Researcher: The target is the gas vesicle synthesis protein GvpO from Clostridium: MLMVSIINSVNKFFEEVLEEKCRILGVVKDGENWKSICEVQIDPEYTTRKGIGDMVEIYNVYLDDKQEIVGYEVVSTQRRAMENNGFI

The starting antibody Fv, numbered sequentially along each chain, is: VH: EVQLVESGGGVVQPGGSLRLSCAASGFEFQFFNVSWIRQAPGKGLEWVSGIGSLFNKKYYRDSVKGRFTISRDNSRKTLYLQMNSLRAEDTAVYYCARELRGSSPGSAFDYWGQGTTVTVSS VL: DIVMTQTPLSLPVTPGEPASISCRSNQDLVDDNGIDNLEWYLQKPGQSPRLLIYKDGIQYSGVPDRFSGSGAGTDFTLRISRVEAEDVGVYYCMQSLQLPYTFGQGTKVDIK

Structure prediction before any mutation:
């Protein structure tokens, strides 16, 4: 299944190339290509010490039409999405 | 296993040119931002230039802008620095360095090469 | 450019004792998210620099726990809780808030 293949490729990329664990927030088609939106948690011990709460780095991960990773960027650093306390 | 190996240093007269290379191995070079950082004899560290992984955007400190050109060849896993119009103050050991987790602006340099020496003297 | 000033420039130490190195910037290094964009490196004699601490508090993988970073705004401290003989070398702070990235002058740590 194409979506499962993309998710596996992105997880493998983070684990093997970036040496990070990610949470995939979404996958969108971008023309003939794909973009995955991922988050990586900043060390909770560090963010607690700085008093800034749970923080994540948000990544865009770009895949080509063969579902191969071609690039990534860190888009922002932000508080983790507030699903449990949040807006509707 | 991650290695960065600089080469291309040498002795050159003021106004001369050199091209530095940095051969990368042990990691997926194309996904990392990389920089040149130099250290003059007996002095501290100075960031010189960087190049991004996604769009190959090129960044320079002001004192080298217009004289130095950074570039990369991802198929050869190699970073380059073309240095023109060299001055005595460019004399230094030049290190190639990898940015941790490829963020811009700002990051840390987690792997460094052993450096290549550039000497500009008459 | 952001100017980074380290003190002391030379720090003789005895193994087993604590050591501290100060780094001060001429402008605030905190970003909009409250993260301090300050790094610490060690350059051992005859070697290339090694990353110790980034974002003023995250230890790089494989760095001993005796190294810690603290501070905020413009004033930052690297602490070595118990110096070992292998810790000799020159320590540099670097700001990574904005280009060009800039380093302090270095602090030479040496055994008495």
């Amino acid at each position: 299944m194409l979506m499962v293949s993309i998710i596996n490729s992105v997880n493998k990329f983070f684990e093997e190339v970036l040496e990070e664990k990610c949470r995939i927030l979404g996958v969108v088609k971008d023309g003939e290509n794909w973009k995955s939106i991922c988050e990586v948690q900043i060390d909770p011990e560090y963010t607690t010490r700085k008093g800034i709460g749970d923080m994540v780095e948000i990544y865009n991960v770009y895949l080509d039409d063969k579902q191969e990773i071609v690039g990534y960027e860190v888009v922002s650093t932000q508080r983790r999405a507030m699903e449990n306390n949040g807006f509707i | 296993e991650v290695q960065l190996v600089e080469s291309g240093g040498g002795v050159v007269q003021p106004g001369g040119s050199l091209r530095l290379s940095c051969a990368a191995s042990g990691f997926e070079f194309q996904f990392f931002n990389v920089s040149w950082i130099r250290q003059a004899p007996g002095k501290g560290l100075e960031w010189v230039s960087g190049i991004g992984s996604l769009f190959n955007k090129k960044y320079y400190r002001d004192s080298v802008k217009g004289r130095f050109t950074i570039s990369r060849d991802n198929s050869r896993k190699t970073l380059y620095l073309q240095m023109n119009s060299l001055r005595a103050e460019d004399t230094a050991v030049y290190y190639c360095a990898r940015e941790l987790r490829g963020s811009s602006p700002g990051s840390a340099f987690d792997y460094w090469g052993q450096g290549t020496t550039v000497t500009v003297s008459s | 450019d952001i100017v980074m000033t380290q003190t002391p420039l030379s720090l003789p130490v005895t193994p087993g004792e604590p050591a501290s190195i100060s780094c001060r910037s001429n402008q605030d290094l905190v970003d909009d998210n409250g993260i301090d964009n300050l790094e610490w490196y060690l350059q051992k004699p005859g070697q290339s620099p090694r990353l110790l601490i980034y974002k003023d508090g995250i230890q790089y993988s494989g760095v001993p726990d005796r190294f810690s970073g603290s501070g905020a705004g413009t004033d930052f401290t690297l602490r070595i809780s118990r110096v070992e003989a292998e810790d000799v070398g020159v320590y540099y702070c670097m700001q990574s808030l904005q280009l060009p990235y800039t380093f302090g002058q270095g602090t030479k740590v040496d055994i008495k």

Modeller: All structures and changes in binding here are predictions, not measurements.

Researcher: What does light Asp36→Leu do in CDR-L1?

Modeller: It comes out far behind the starting design, our reference, in the prediction. Aspartate forms a salt bridge with the target's Lys50, which leucine cannot. That loss may matter, though the variant has no reliable pose to inspect.

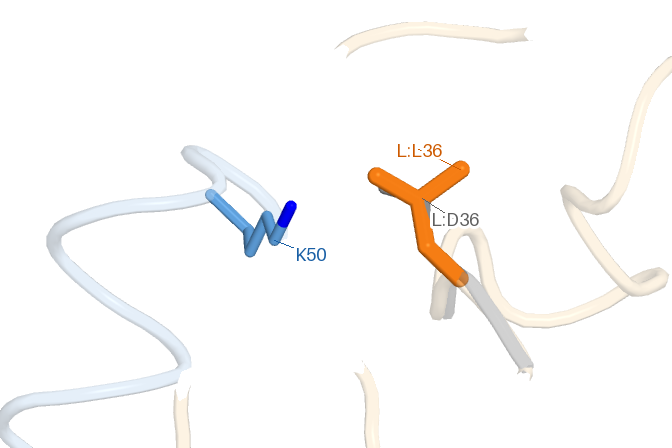
Light Asp36→Leu overlaid on the earlier pose near target Lys50, with the old side chain gray, the new one orange and the target blue. Only one of the repeated predictions is pictured each time, with dashes for its possible hydrogen bonds; some don't hold up in repeat predictions, and the text doesn't count them.

Researcher: And heavy Glu28→Gly and Leu54→Val with light Lys55→Ala?

Modeller: The prediction puts that design far behind. In the reference, heavy Glu28 rests on target Val17, heavy Leu54 on target Tyr62, Gly71 and Glu73, and light Lys55 on target Tyr46. Shortening all three probably sacrifices packing, but no dependable pose emerges to apportion blame.

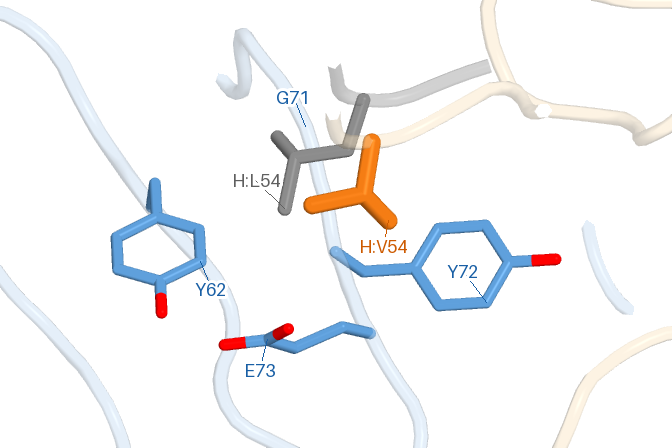
Heavy Leu54→Val overlaid on the earlier pose near target Tyr62, Gly71, Tyr72 and Glu73.

Researcher: What about heavy Glu99→Leu in CDR-H3?

Modeller: It comes out ahead in the prediction and becomes the reference. Neither side chain holds a lasting target contact, but heavy Gly102 gains a backbone hydrogen bond to target Tyr59. Removing the charge may help indirectly by settling the loop.

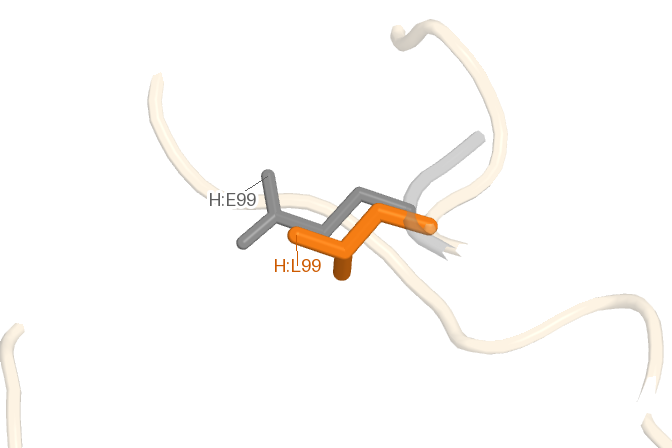
Heavy Glu99→Leu, with no target residue close enough to draw.

Researcher: Further along that loop, heavy Ser104→Arg?

Modeller: The prediction is about level, so the reference stays. Serine's backbone hydrogen bond to target Glu57 goes, and arginine only grazes target Val74 and Thr77. Heavy Gly102 switches its backbone bond from target Tyr59 to Tyr72, perhaps compensating.

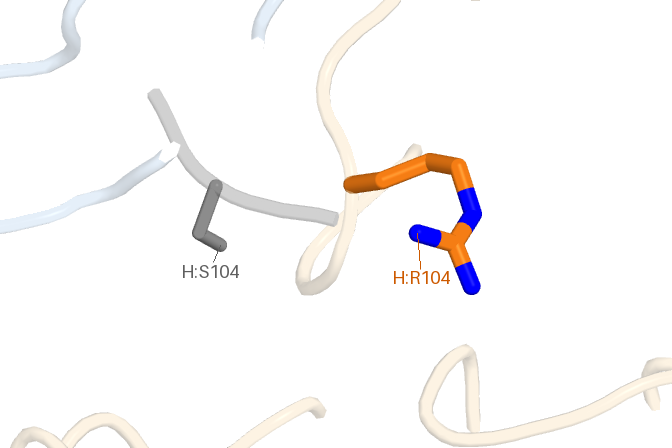
Heavy Ser104→Arg, with the old binder overlaid on the new pose and no target residue close enough to draw.

Researcher: How does heavy Leu54→Ala with Ser103→Asp fare?

Modeller: It comes out behind in the prediction. Alanine gives up leucine's packing in CDR-H2 and merely brushes target Tyr72. Aspartate puts a negative charge beside target Glu57, where serine had a backbone hydrogen bond. Lost packing or repulsion could each be responsible.

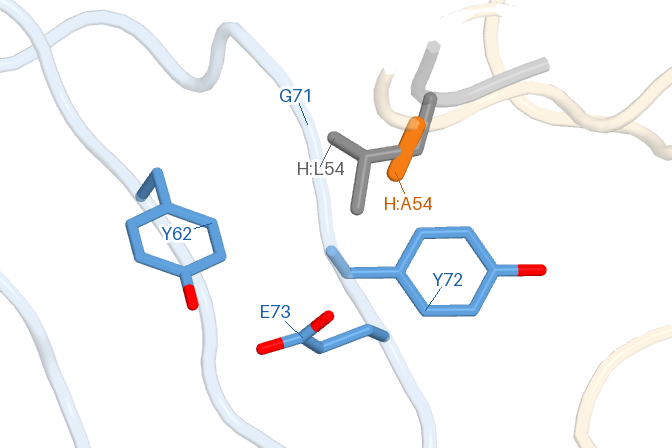
Heavy Leu54→Ala near target Tyr62, Gly71, Tyr72 and Glu73.

Researcher: And heavy Phe32→Lys, Gly102→Leu and Ser104→Asp together?

Modeller: That design falls far behind in the prediction, with no trustworthy pose. Lysine replaces a ring lying against the target's hydrophobic Val17, leucine adds bulk where glycine bonded to target Tyr59, and aspartate could face target Glu57. Any of these might hurt.

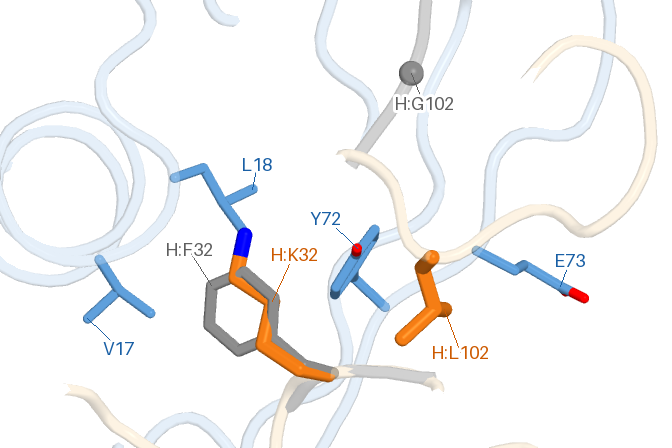
Heavy Gly102→Leu and Phe32→Lys overlaid on the earlier pose near target Val17, Leu18, Tyr72 and Glu73.

Researcher: What happens with heavy Phe31→Leu in CDR-H1?

Modeller: It comes out far behind in the prediction. The phenylalanine nestles between the target's helix, at Phe13 and Val17, and its strand, at Ile69, Val70 and Gly71. No convincing pose forms with leucine, suggesting this site needs the broad ring as well as hydrophobicity.

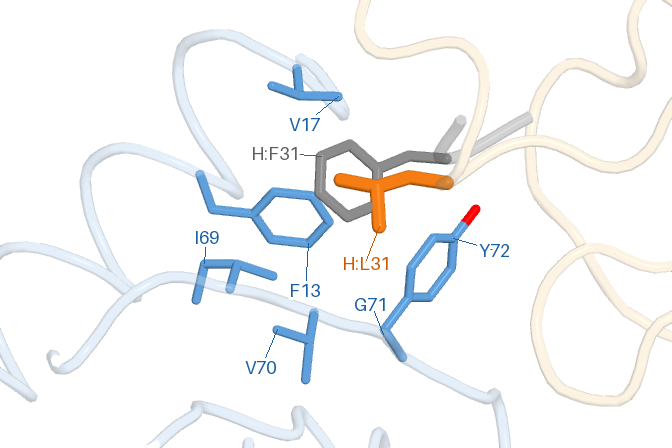
Heavy Phe31→Leu near target Phe13, Val17, Ile69, Val70, Gly71 and Tyr72.

Researcher: And heavy Ser104→Pro?

Modeller: The prediction shows little change, and the reference stands. The backbone bonds from this position to target Glu57 and from heavy Gly102 to target Tyr59 both disappear, so neither seems essential.

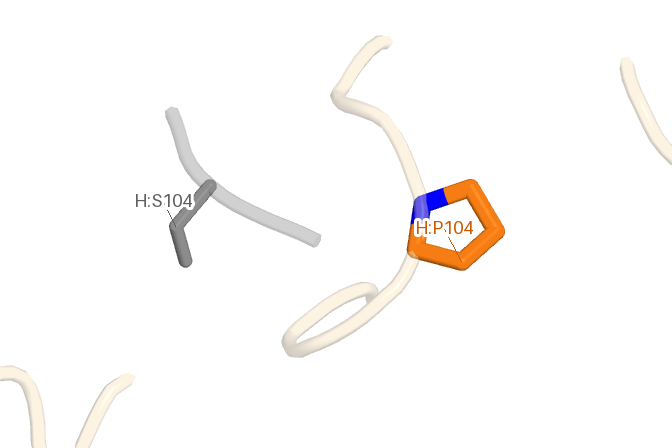
Heavy Ser104→Pro, with the old binder overlaid on the new pose and no target residue close enough to draw.

Researcher: What of heavy Leu54→Phe, Leu100→Arg and Gly102→Ser?

Modeller: Together they come out ahead in the prediction, giving a new reference. Phenylalanine keeps target Tyr62 and Gly71, trading Glu73 for the more hydrophobic Val70. Arginine forms a salt bridge with target Glu20, where leucine had no stable contact. Serine lies against target Tyr72 and makes its backbone bond there instead of to Tyr59. Light Ile35 also reaches target Tyr46. No single substitution can take the credit.

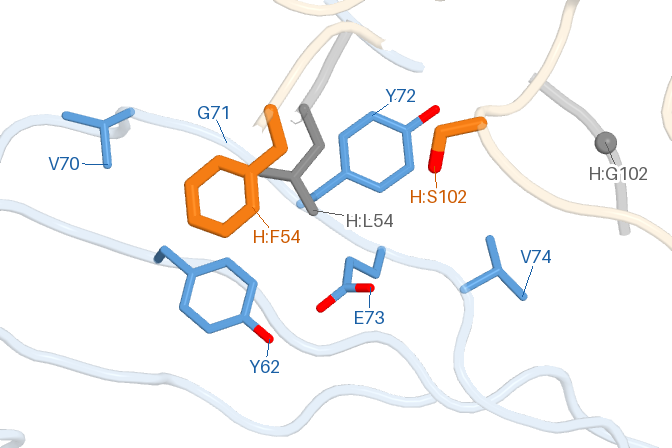
Heavy Leu54→Phe and Gly102→Ser near target Tyr62, Val70, Gly71, Tyr72, Glu73 and Val74.

Researcher: How about heavy Phe31→Leu with light Ile35→His and Gly57→Asp?

Modeller: The prediction leaves it far behind, without a credible pose. Losing the heavy Phe31 ring may suffice, as it did alone. The others alter light Ile35, which touches target Tyr46 and Ile52, and light Gly57, which has a backbone bond to target Arg49; their effects are unresolved.

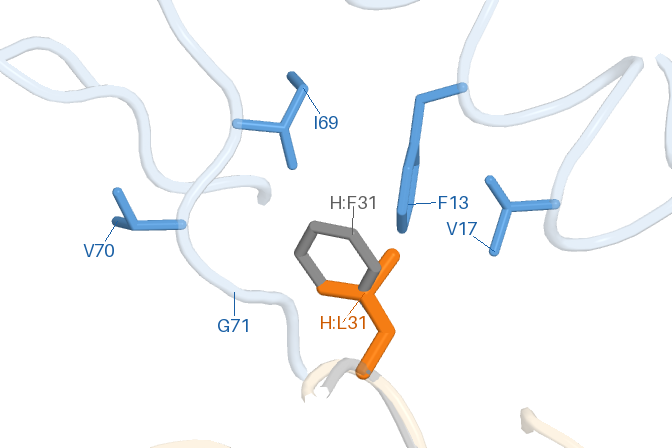
Heavy Phe31→Leu overlaid on the earlier pose near target Phe13, Val17, Ile69, Val70 and Gly71.

Researcher: And heavy Arg101→Leu with light Ile58→Arg?

Modeller: That pair comes out far behind in the prediction. Heavy Arg101 forms a salt bridge with target Glu20 and hydrogen bonds to target Tyr59 and the Leu18 backbone. Leucine keeps only the packing against Leu18, and heavy Ser102 loses target Tyr72. Light Arg58 still touches target Tyr46, so the lost polar network is the likelier cause, though unproven.

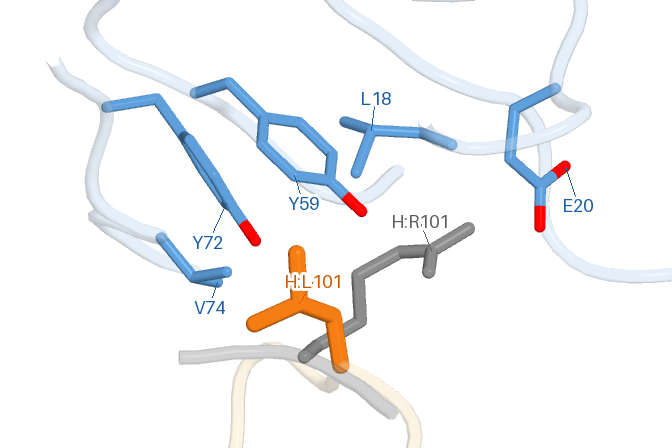
Heavy Arg101→Leu near target Leu18, Glu20, Tyr59, Tyr72 and Val74.

Researcher: What does light Ile58→Lys do in CDR-L2?

Modeller: It lands behind in the prediction. Lysine keeps the contact with target Tyr46 and adds a salt bridge to target Asp43, so the contacts don't explain the drop. Perhaps stripping water from the charge costs more than the bridge returns.

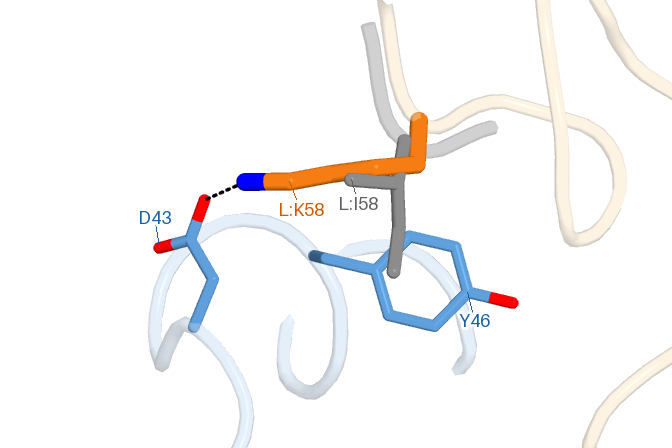
Light Ile58→Lys near target Asp43 and Tyr46.

Researcher: And heavy Asn33→Asp with light Ile35→Val?

Modeller: This design comes out ahead in the prediction and takes over as the reference. Heavy position 33 stays without a firm contact, while the smaller valine leaves target Tyr46 and Ile52 for Thr77. On the heavy chain, Phe32 gains target Leu18, Arg100 pairs with target Glu57, and Arg101 reaches target Val74. Light Lys55 loses its bridge to Glu57, and light Asn33 leaves target Met55. The benefit may lie in this wider rearrangement.

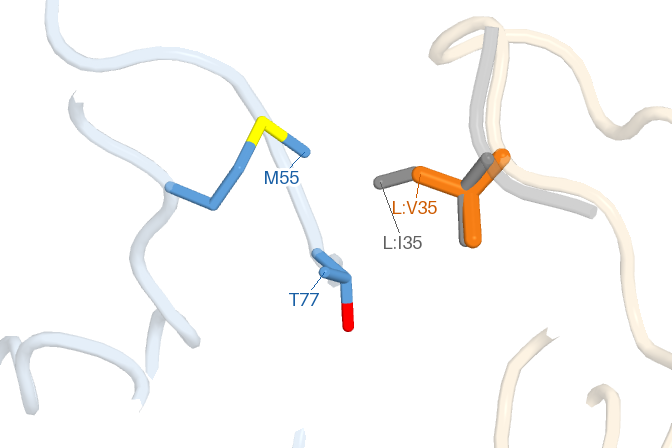
Light Ile35→Val near target Met55 and Thr77, with the old binder overlaid on the new pose.

Researcher: What about heavy Arg101→Phe?

Modeller: In the prediction it comes out far behind. The ring touches only target Tyr72, losing arginine's salt bridge, hydrogen bonds and other packing. The binder shifts, and heavy Arg100 parts from target Glu57. Hydrophobic bulk apparently cannot replace arginine's charged tip.

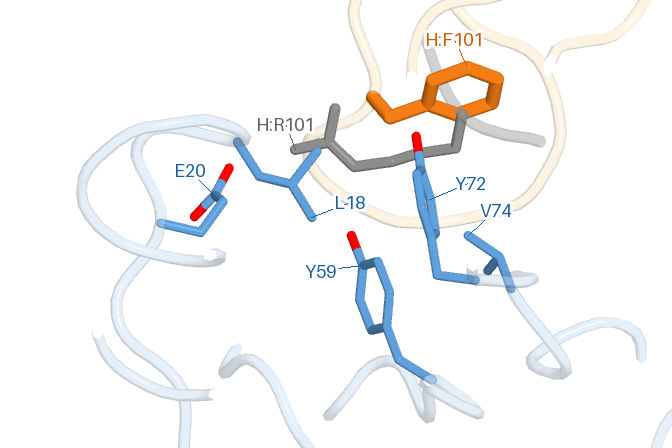
Heavy Arg101→Phe near target Leu18, Glu20, Tyr59, Tyr72 and Val74.

Researcher: And light Asn33→Asp, Asp36→Asn and Ile58→Met?

Modeller: They come out far ahead in the prediction and form the new reference. Light Asp33 keeps the hydrogen bond to the target's Thr77 backbone and adds one to Ser76, while light Val35 takes over the contact with target Gln78. Flexible, uncharged methionine extends isoleucine's packing on target Ile42 and Tyr46 to Thr47 and Met55. Light position 36 no longer has a persistent contact, before or after. Both the new bond and the wider packing plausibly contribute.

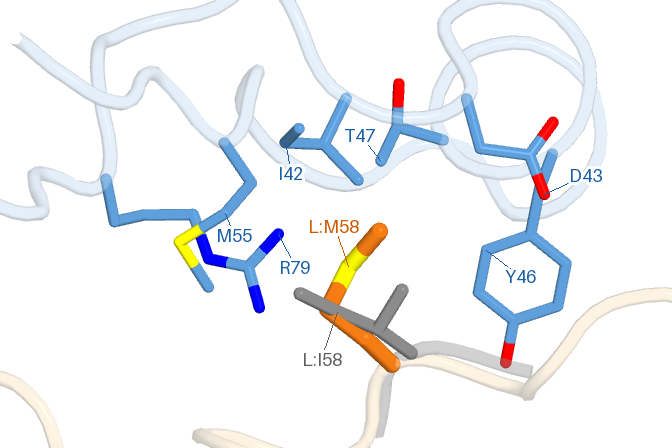
Light Ile58→Met near target Ile42, Asp43, Tyr46, Thr47, Met55 and Arg79.

Researcher: How does light Asp33→Leu compare?

Modeller: The prediction places it far behind. Leucine cannot accept aspartate's hydrogen bonds and only skims target Thr77 and Gln78. Light Val35 and Met58 lose some packing too, suggesting those bonds help seat the light chain.

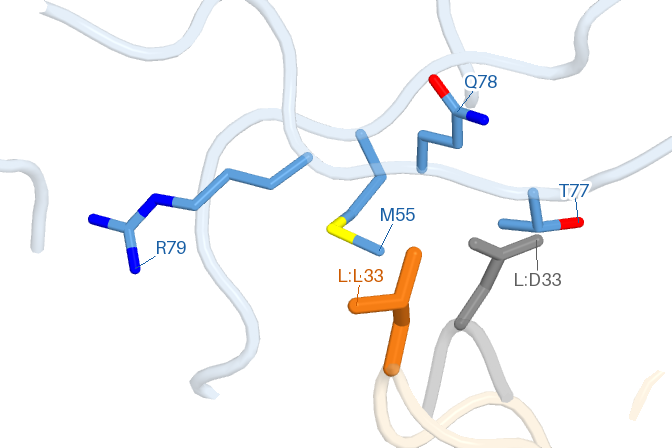
Light Asp33→Leu near target Met55, Thr77, Gln78 and Arg79, with the old binder overlaid on the new pose.

Researcher: And heavy Arg101→Lys, Ser104→Pro and Pro105→Gly?

Modeller: That design comes out far behind in the prediction. Lysine keeps the charge but engages target Tyr72 instead of arginine's network, and the pose moves. Proline rests on target Val75, which serine only brushed, and heavy position 105 has no regular contact either way. Proline was tolerated earlier, so I suspect lysine, though glycine could also loosen the loop.

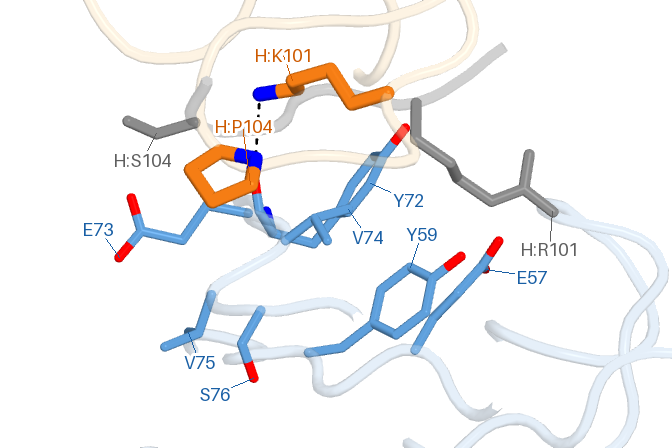
Heavy Arg101→Lys and Ser104→Pro near target Glu57, Tyr59, Tyr72, Glu73, Val74, Val75 and Ser76.

Researcher: What about light Asp33→Val with Lys55→Arg?

Modeller: It comes out far behind in the prediction. Valine touches target Met55 and Thr77 but loses aspartate's hydrogen bonds. Arginine bridges to target Asp43 and Glu57, whereas lysine made little contact. However, the binder shifts and heavy Arg100 loses Glu57, so the two arginines may be competing.

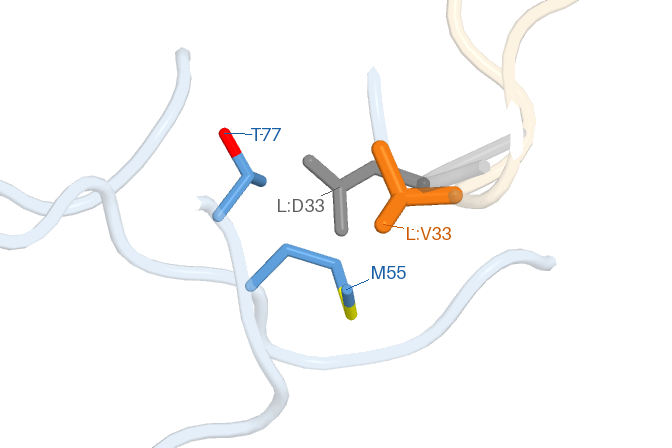
Light Asp33→Val near target Met55 and Thr77, with the old binder overlaid on the new pose.

Researcher: Which design is best overall?

Modeller: The one carrying heavy Asn33→Asp, Leu54→Phe, Glu99→Leu, Leu100→Arg and Gly102→Ser, with light Asn33→Asp, Ile35→Val, Asp36→Asn and Ile58→Met. It comes out far ahead of the start in the prediction, with a confidently modelled interface: VH: EVQLVESGGGVVQPGGSLRLSCAASGFEFQFFDVSWIRQAPGKGLEWVSGIGSFFNKKYYRDSVKGRFTISRDNSRKTLYLQMNSLRAEDTAVYYCARLRRSSSPGSAFDYWGQGTTVTVSS VL: DIVMTQTPLSLPVTPGEPASISCRSNQDLVDDDGVNNLEWYLQKPGQSPRLLIYKDGMQYSGVPDRFSGSGAGTDFTLRISRVEAEDVGVYYCMQSLQLPYTFGQGTKVDIK

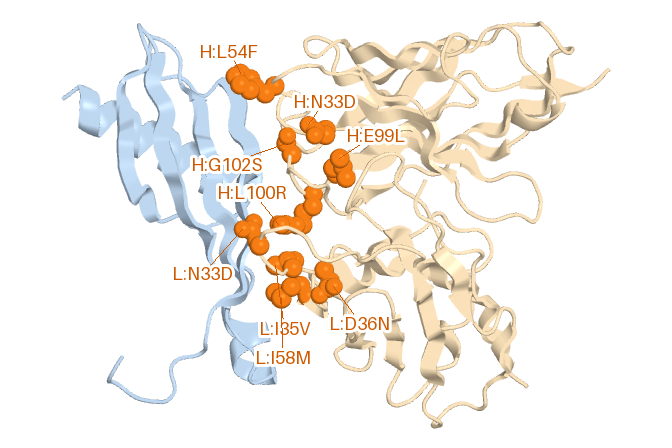
The final complex, with the target pale blue, the binder pale orange and side chains that differ from the start as orange spheres.

Researcher: What does this target want from a binder?

Modeller: The predictions favor an aromatic ring at heavy 31 between the target's helix and strand, and arginine at heavy 101, joining target Glu20, Tyr59 and Leu18. They also favor a hydrogen-bond acceptor at light 33, such as aspartate facing target Ser76 and Thr77.

Support is less direct, coming from combined substitutions, for phenylalanine at heavy 54 against target Tyr62, arginine at heavy 100 near target Glu57, serine at heavy 102 along target Tyr72, and methionine at light 58 over target Ile42 and Tyr46. Heavy 104 appears more forgiving.

The predictions argue against shrinking the hydrophobic anchors, replacing the polar anchors with nonpolar residues, placing acids beside target Glu57, or putting a positive charge at light 58, even when it forms a salt bridge.